Mutating a minibinder against a bacterial ribulose-6-phosphate epimerase

The target was a bacterial ribulose-6-phosphate epimerase, or possibly one domain of it, and the binder was a 79-residue miniprotein.

Target sequence: MANFIIELSIHAEVLNGLAFRLIDKIHDAGLKAGVVLNPETPVSTIFPYIDLLDKVTIMTVDPGFAGQRFLESTLYKIQELRQLRVQNGYHYIIEMDGSSSRKTFKQIDVAGPDIYVIGRSGLFGLDDDIAKAWDICSRDYEEMTGKTMPIK

Starting binder: MSDLEGLSAAFLFPGGFVVEFSPGASIEAALRFLERVGKYESLSRLIEALEALEEELPEEEINERVRITFYLLPDEDEE

A model of the two together, with the target as the first chain:
Amino acid sequence: MANFIIELSIHAEVLNGLAFRLIDKIHDAGLKAGVVLNPETPVSTIFPYIDLLDKVTIMTVDPGFAGQRFLESTLYKIQELRQLRVQNGYHYIIEMDGSSSRKTFKQIDVAGPDIYVIGRSGLFGLDDDIAKAWDICSRDYEEMTGKTMPIK
Amino acid sequence: MSDLEGLSAAFLFPGGFVVEFSPGASIEAALRFLERVGKYESLSRLIEALEALEEELPEEEINERVRITFYLLPDEDEE
């Protein structure tokens, strides 16, 4: 049986005035804690508690509509988070979520997140057979980035 | 396959597999996942955390703004 690490991420936009206590509650339960930044929310919003975070997620599309237009401007937040992590010794991992697919893999790879979230449009909707869908996705990733998919 | 509604796959570099449940109806799916794999301590901790968040956030906000991620990691070294 494989071990699990469980993480809860909360949209930063609802943490107004609650961040320290909610992060503490998550950590007190033995879980990892993260935040999600909507496209219009700057990285500076999380500066007061950024050293407590285990993950930061950058939405690259409007979260209300899956498969919406990829918002290229959000990629700069990933680069900013990478620089801040190196400069300050923070420990968060960086995730991106939104329209990960063949068309966007290269841009995302240049920005350099640690985790790509791939949903129905980029993986599960490519084929009813998950193994075939994964093969297609893996080929697309390798062709567009020149890198090998890290799992399977 | 209906149990996978709201599920996202993610890749952790340099390795590891990530299972992620997006906000919305997927909290129950995440709870059922832990129950099916028999990780009852993890299930109890997740419920405790969600209940603690509910002290500060309405249930509707938790359902719409909280994301649950499982990092599935190998638990032993093989020779």

The site centred on two target strands, around F4 to S9 and I115 to V117, which paired with the binder's first and third strands. The binder's second helix lay against a target helix carrying R21, L22 and K25. All structures and binding effects here were computed, not measured. Each design was made from the best one so far, called the reference, and every mutation is in the binder.

1. Relative to the reference, L57Y was predicted to bind worse. This loop leucine had rested against target L22. Tyrosine kept that contact, reached target L18 and hydrogen bonded to the backbone of target V14, but binder R65 lost its backbone bond with target H11. The larger ring may have disturbed the neighbouring backbone pairing.

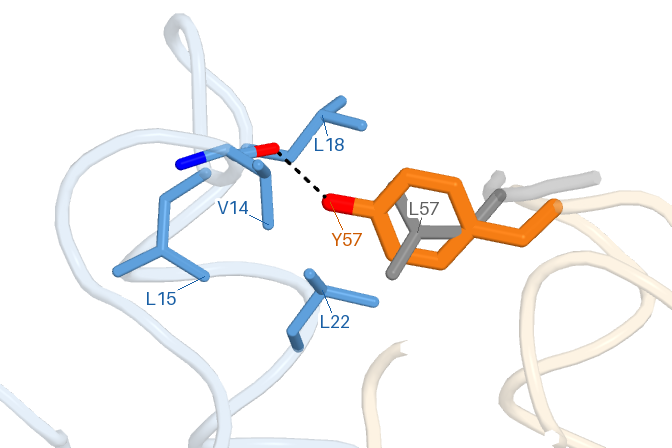
L57Y beside target V14, L15, L18 and L22, with the old side chain gray, the new one orange and the target's residues blue. Dashes in these pictures mark polar contacts in a single prediction; the text follows the consensus of the predictions, so the two can differ.

2. Per the model, L72F probably boosted affinity. Both side chains at this third-strand position touched target F4, so the gain may reflect a better fit between two aromatic rings. Binder S42 also reached target F4, and binder L46 and Y71 picked up target I6 and I115 respectively, though binder L73 left target I5. This design became the reference.

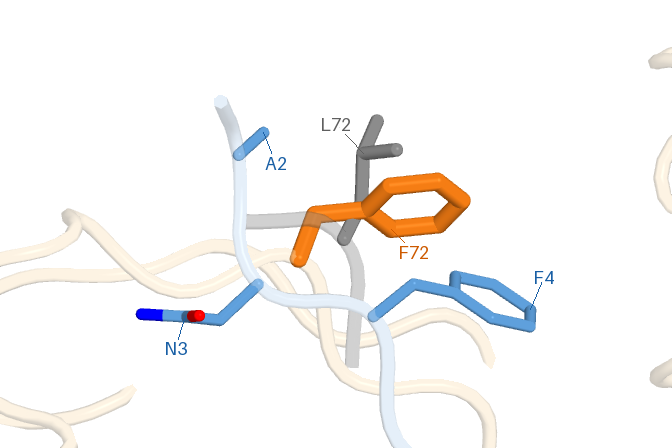
L72F with target A2, N3 and F4.

3. With the reference as the baseline, S8E lowered predicted affinity. The first-strand serine had only grazed target V117. Glutamate made fuller contact but brought a negative charge near target D97, and binder L73 lost its backbone bond with target N3. Repulsion may have contributed in this setting.

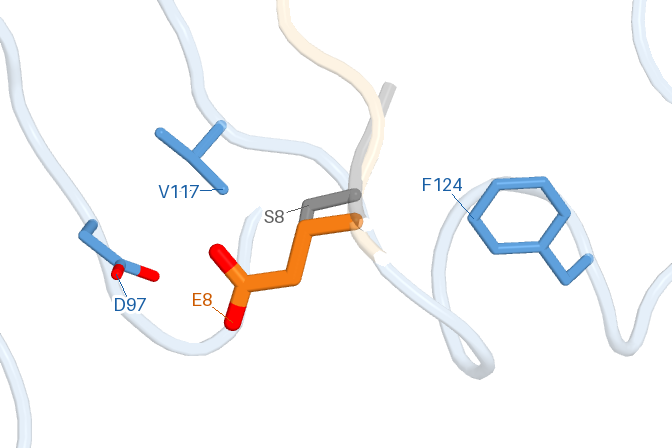
S8E with target D97, V117 and F124.

4. Compared with the reference, E56D was expected to bind about the same. In the second helix, glutamate had formed a salt bridge with target R21 and lain along target L18, L22 and K25. Aspartate bridged to both R21 and K25, so either acid seemed to suit this basic patch. The reference stayed unchanged.

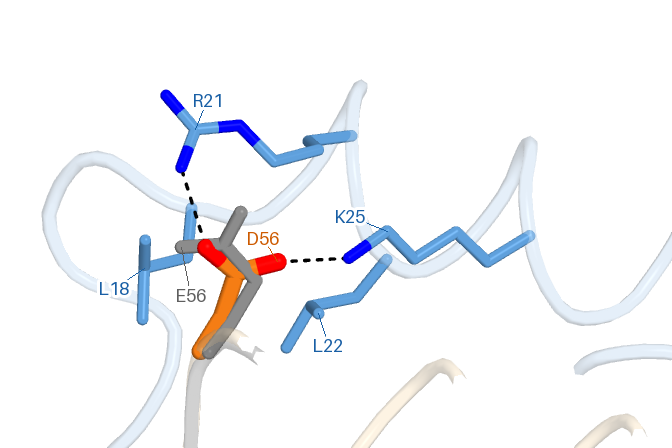
E56D with target L18, R21, L22 and K25.

5. According to the model, R65Y probably left affinity about where it was. Like arginine, tyrosine at this third-helix position touched target H11 and V14 and kept the backbone bond with H11. The positive charge appeared dispensable, but the mutation was not kept.

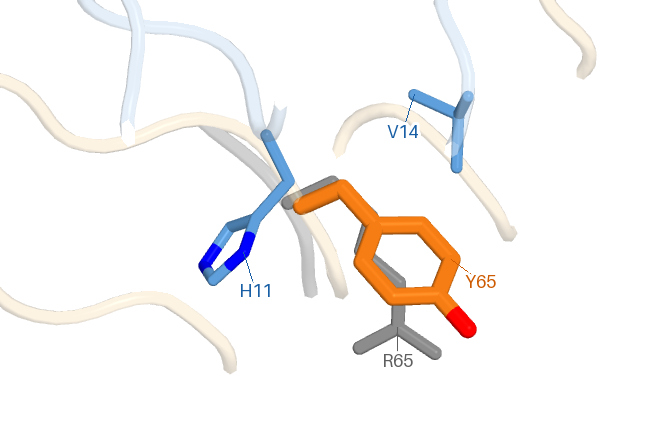
R65Y with target H11 and V14.

6. Against the reference, S8D, L12F and F72T together reduced predicted affinity. Aspartate put a like charge near target D97, while first-strand F12 added target I93 to the leucine's contacts with D114 and I115. Threonine still touched target F4, but binder L34 and S42 no longer did, and binder E20 lost its salt bridge with target K55. Either the acid or the missing ring could have been costly.

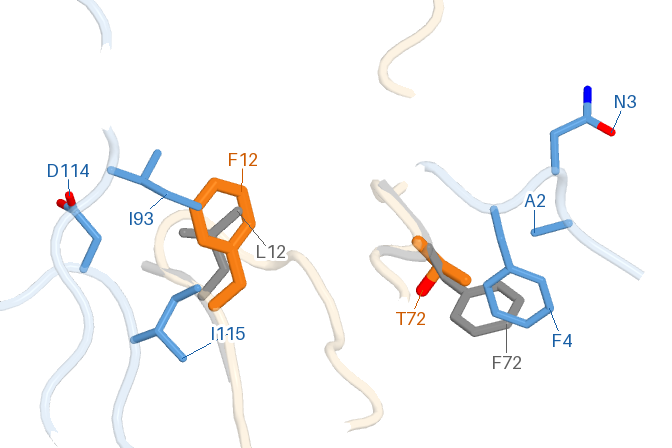
L12F and F72T with target A2, N3, F4, I93, D114 and I115.

7. Relative to the reference, S42I was predicted to bind worse. The second-helix serine had touched target F4. Isoleucine also reached target I6, but binder L46 lost I6 and binder E48 lost target A29. A side chain that branches so near the backbone may have nudged the helix, trading away existing contacts.

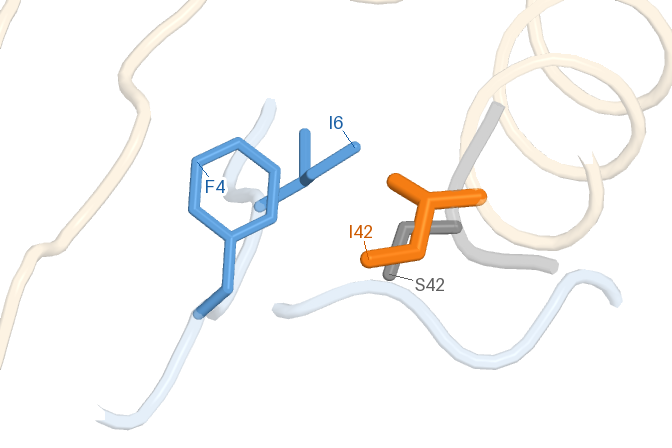
S42I with target F4 and I6.

8. Per the model, A10K, L12F and E78Y together probably lowered affinity. In the first strand, A10 had sat against target V117, and L12 against target D114 and I115. Their replacements only brushed the target, suggesting that bigger side chains loosened this strand's fit. Y78, in the tail, grazed target N3, where glutamate had made no lasting contact.

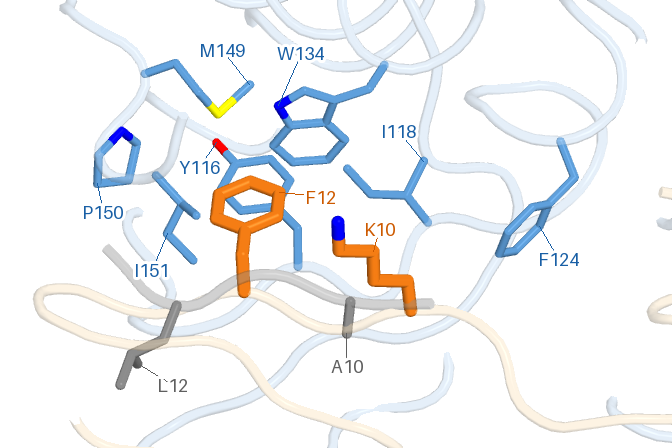
A10K and L12F with target Y116, I118, F124, W134, M149, P150 and I151, the old binder laid onto the new pose.

9. With the reference as the baseline, L34E, A49V and L57A sharply lowered predicted affinity. Glutamate in the first helix gave up the leucine's contact with target F4, and A57 no longer reached target L22. In the second helix, V49 added target L8, I26 and A29 to the alanine's contact with L31, while binder S42, L46 and E48 each lost a contact. Removing two hydrophobic leucines was a plausible cause, though the valine may also have crowded the helix.

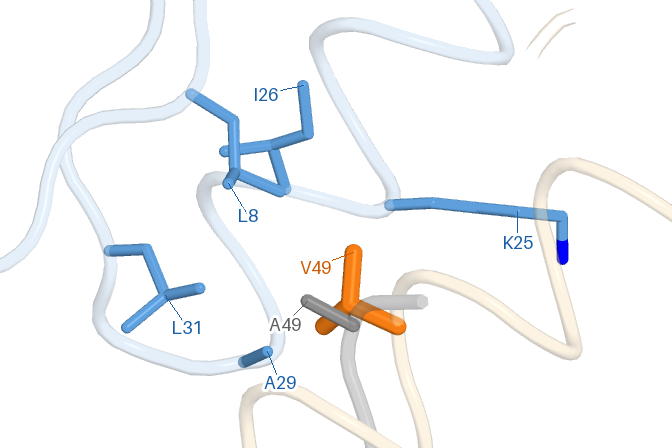
A49V with target L8, K25, I26, A29 and L31.

10. Compared with the reference, L12I, E48G and F72Q were expected to weaken binding. Isoleucine kept target I115 but lost D114, and glycine, a poor helix former, gave up the contact with target A29. Glutamine stayed beside target F4 while binder L34 and S42 left it, as in design 6. That again hinted at a role for the ring at 72, without isolating it.

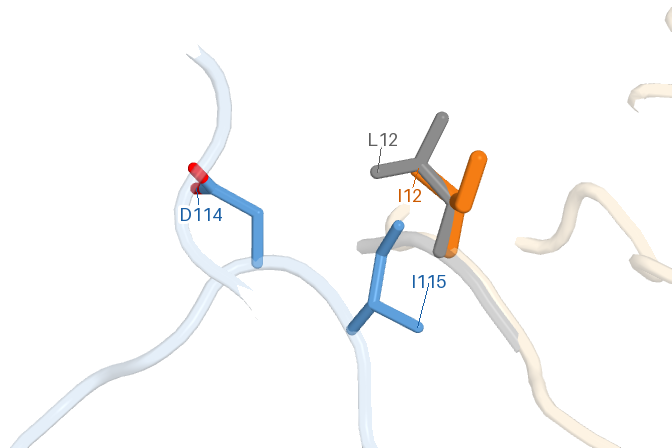
L12I with target D114 and I115.

11. According to the model, F70P, Y71R and F72I probably reduced affinity. All three lay in the third strand. Proline, which suits strands poorly, kept target F4 but lost I6. Arginine formed a salt bridge with target E7 but gave up the tyrosine's packing against target I5, I93 and I115, and isoleucine still touched F4. The new charge pair apparently could not make up for removing three aromatic rings.

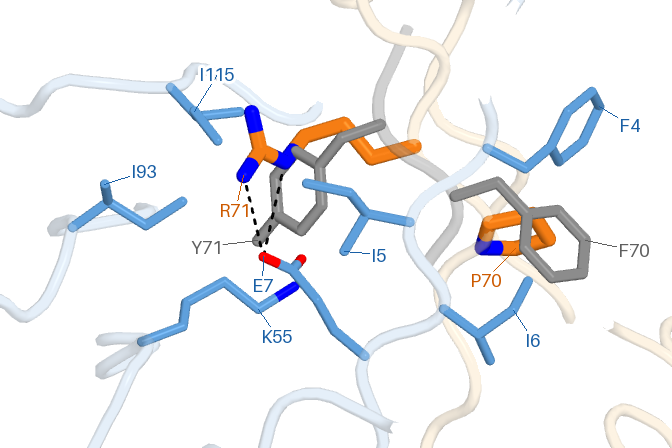
Y71R and F70P with target F4, I5, I6, E7, K55, I93 and I115.

12. Against the reference, A9V, T69S and F70Y raised predicted affinity. Each kept its predecessor's contacts: V9 with target I118 and F124, S69 hydrogen bonding to target E7 and K55, and Y70 against target F4 and I6. Elsewhere, binder V66 and L73 reached target L8 and I5, while binder R67 lost its salt bridge with target E95. Valine's preference for strands may have helped, but the contacts offered no clear explanation. All three were carried into the new reference.

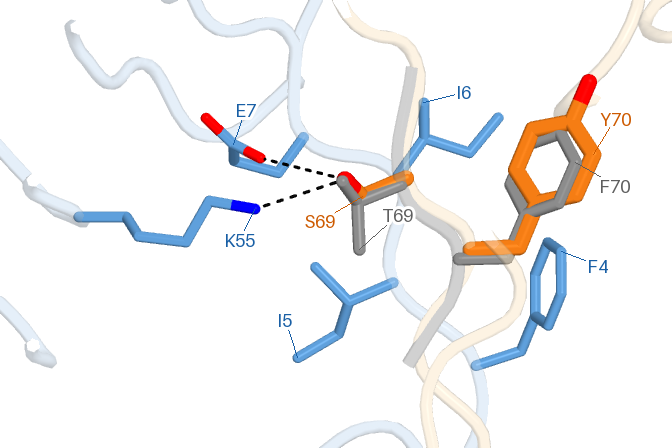
T69S and F70Y with target F4, I5, I6, E7 and K55.

13. Relative to the reference, R45S, E56W and F72L were predicted to bind far worse. Position 45, in the second helix, only skimmed the target before and after. Tryptophan still lay against target L18, R21 and L22 but could not form the salt bridge with R21. Leucine still touched target F4 but undid the gain of design 2. Losing the acid and the ring together probably explained much of the drop.

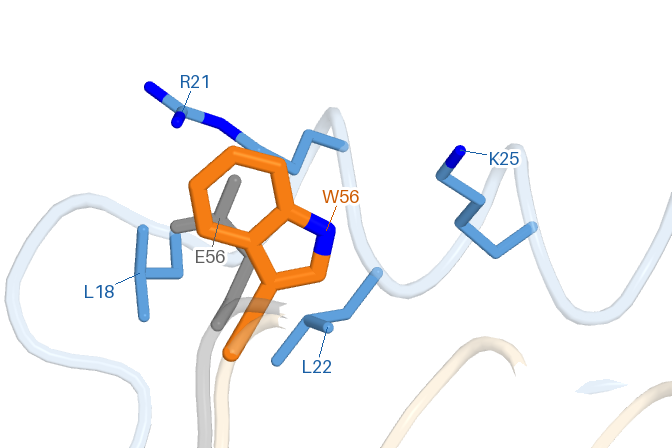
E56W with target L18, R21, L22 and K25.

14. Per the model, A49I, I68L and L73M probably lowered affinity greatly. In the reference, A49 had touched target L31, third-strand I68 had touched target L8, and L73 had met target N3 and I5. The mutant could not be placed reliably on the target, so its contacts were unknown. Crowding at position 49 would fit design 9 too, but remained a guess.

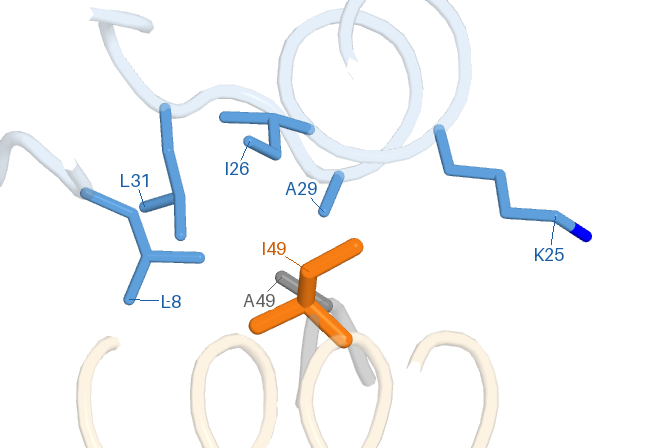
A49I with target L8, K25, I26, A29 and L31.

15. With the reference as the baseline, S8E, F11M and E56D raised predicted affinity. In the first strand, methionine kept the backbone bond with target Y116 and the contacts with I118 and W134. It also lay against target Y116, M149 and P150, as phenylalanine had in the starting binder but no longer did in the reference. E8 again sat near target D97, and D56 bridged to target R21 and K25. Since S8E alone had been unfavourable and E56D neutral, the flexible methionine was the likeliest contributor, although those tests used an earlier reference. All three were kept in the new reference.

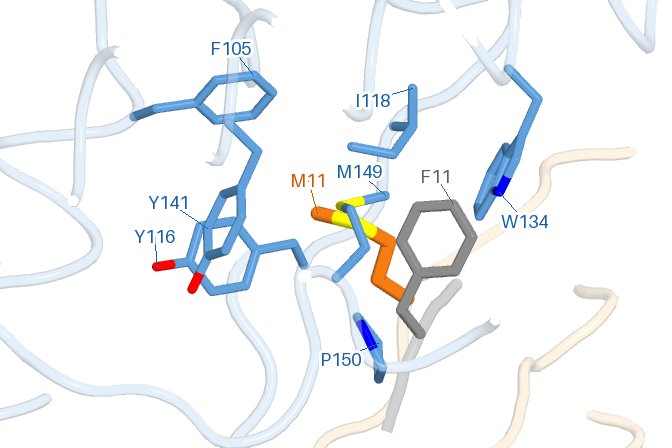
F11M with target F105, Y116, I118, W134, Y141, M149 and P150.

16. Compared with the reference, L7E, R65Y and Y70F were expected to bind worse. Position 7, in the first strand, made no lasting target contact either way. Y65 kept target H11 and V14, and F70 kept target F4 and I6. Binder L34 and L53 lost target I6 and I10, but the mutated residues' own contacts did not explain the result.

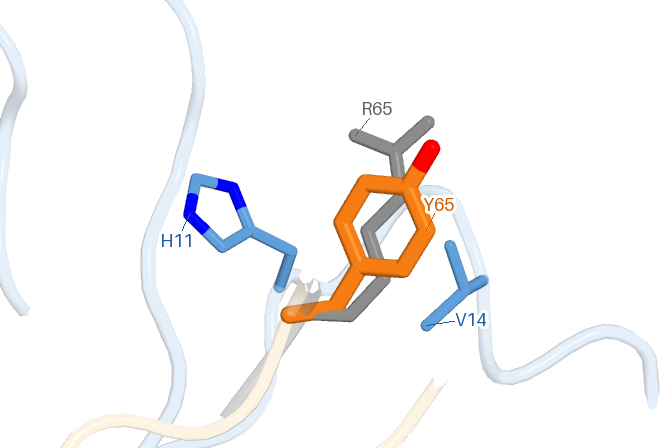
R65Y with target H11 and V14.

17. According to the model, L73P probably reduced affinity. Just past the third strand, leucine had touched target N3 and I5 and made a backbone hydrogen bond with N3. Proline only grazed N3, and binder S42 and L46 lost target I6. With no backbone NH to donate, proline likely frayed the end of the strand pairing.

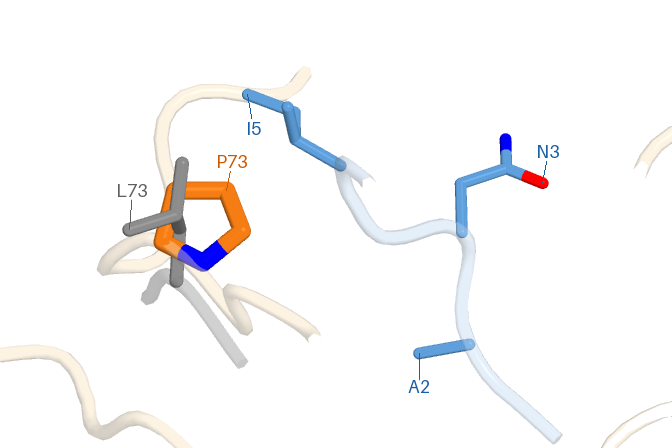
L73P with target A2, N3 and I5.

18. Against the reference, A10P lowered predicted affinity. Proline added target I115 to the alanine's contact with V117. Further along, however, binder L12 lost I115, and binder F13 lost target Y116 and its backbone bond with D114. Proline probably distorted the first strand.

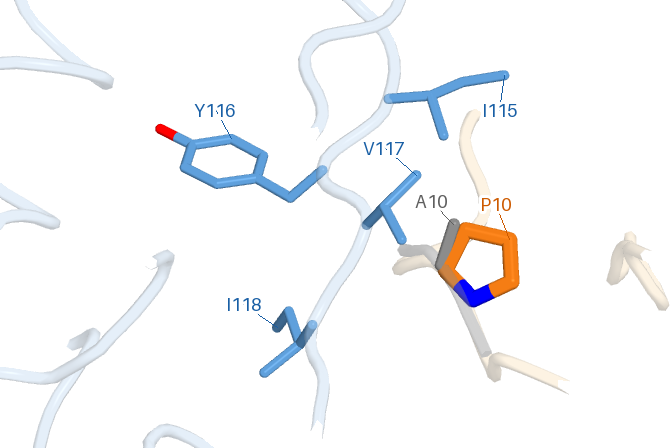
A10P with target I115, Y116, V117 and I118.

19. Relative to the reference, S42K was predicted to bind about the same. Serine by now touched both target F4 and I6, and lysine did too, although binder A49 lost target L31. A long, flexible side chain was tolerated, suggesting that isoleucine's problem had been shape more than size. The mutation was not kept.

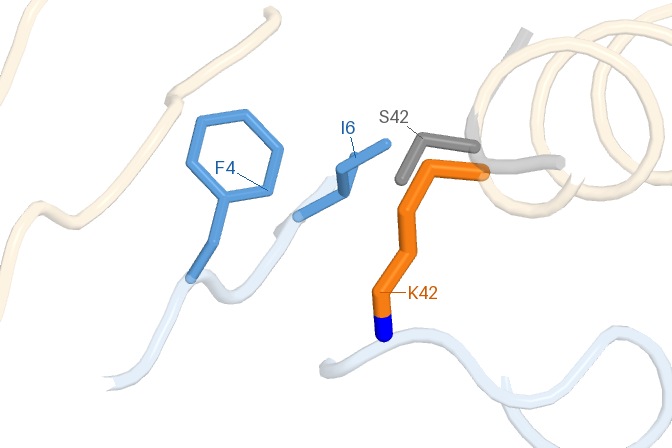
S42K with target F4 and I6.

The best overall was design 15, carrying S8E, A9V, F11M, E56D, T69S, F70Y and L72F. It was predicted to bind far better than the starting binder, with a confidently modelled interface.

Final binder: MSDLEGLEVAMLFPGGFVVEFSPGASIEAALRFLERVGKYESLSRLIEALEALEEDLPEEEINERVRISYYFLPDEDEE

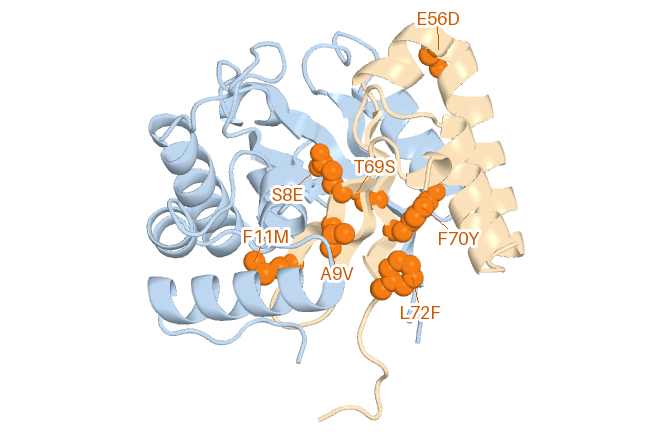
The whole final complex, with the target pale blue, the binder pale orange and the side chains that differ from the start as orange spheres.

For this target, the predictions favoured intact backbone pairing along both strands: binder 9, 11 and 13 with the target stretch from D114 to G119, and binder 65 to 73 with the stretch from H11 back to N3. Proline at 10 or 73 was unfavourable, as was a combination that put it at 70.

Among the binder's side chains, the clearest single preference was phenylalanine at 72, against target F4. The best designs also kept aromatics at 70 and 71, and leucines at 34, 46, 53 and 57 over the target's hydrophobic surface. They had an acid at 56 facing target R21 and K25, a small hydroxyl at 69 for target E7 and K55, and arginine at 67 for target D97. Methionine at 11 and alanine at 10 and 49 looked suitable, though that evidence came mostly from combined mutations. The predictions argued against tyrosine at 57 and isoleucine at 42, and for caution with an acid at 8, which was unfavourable alone yet present in the best design.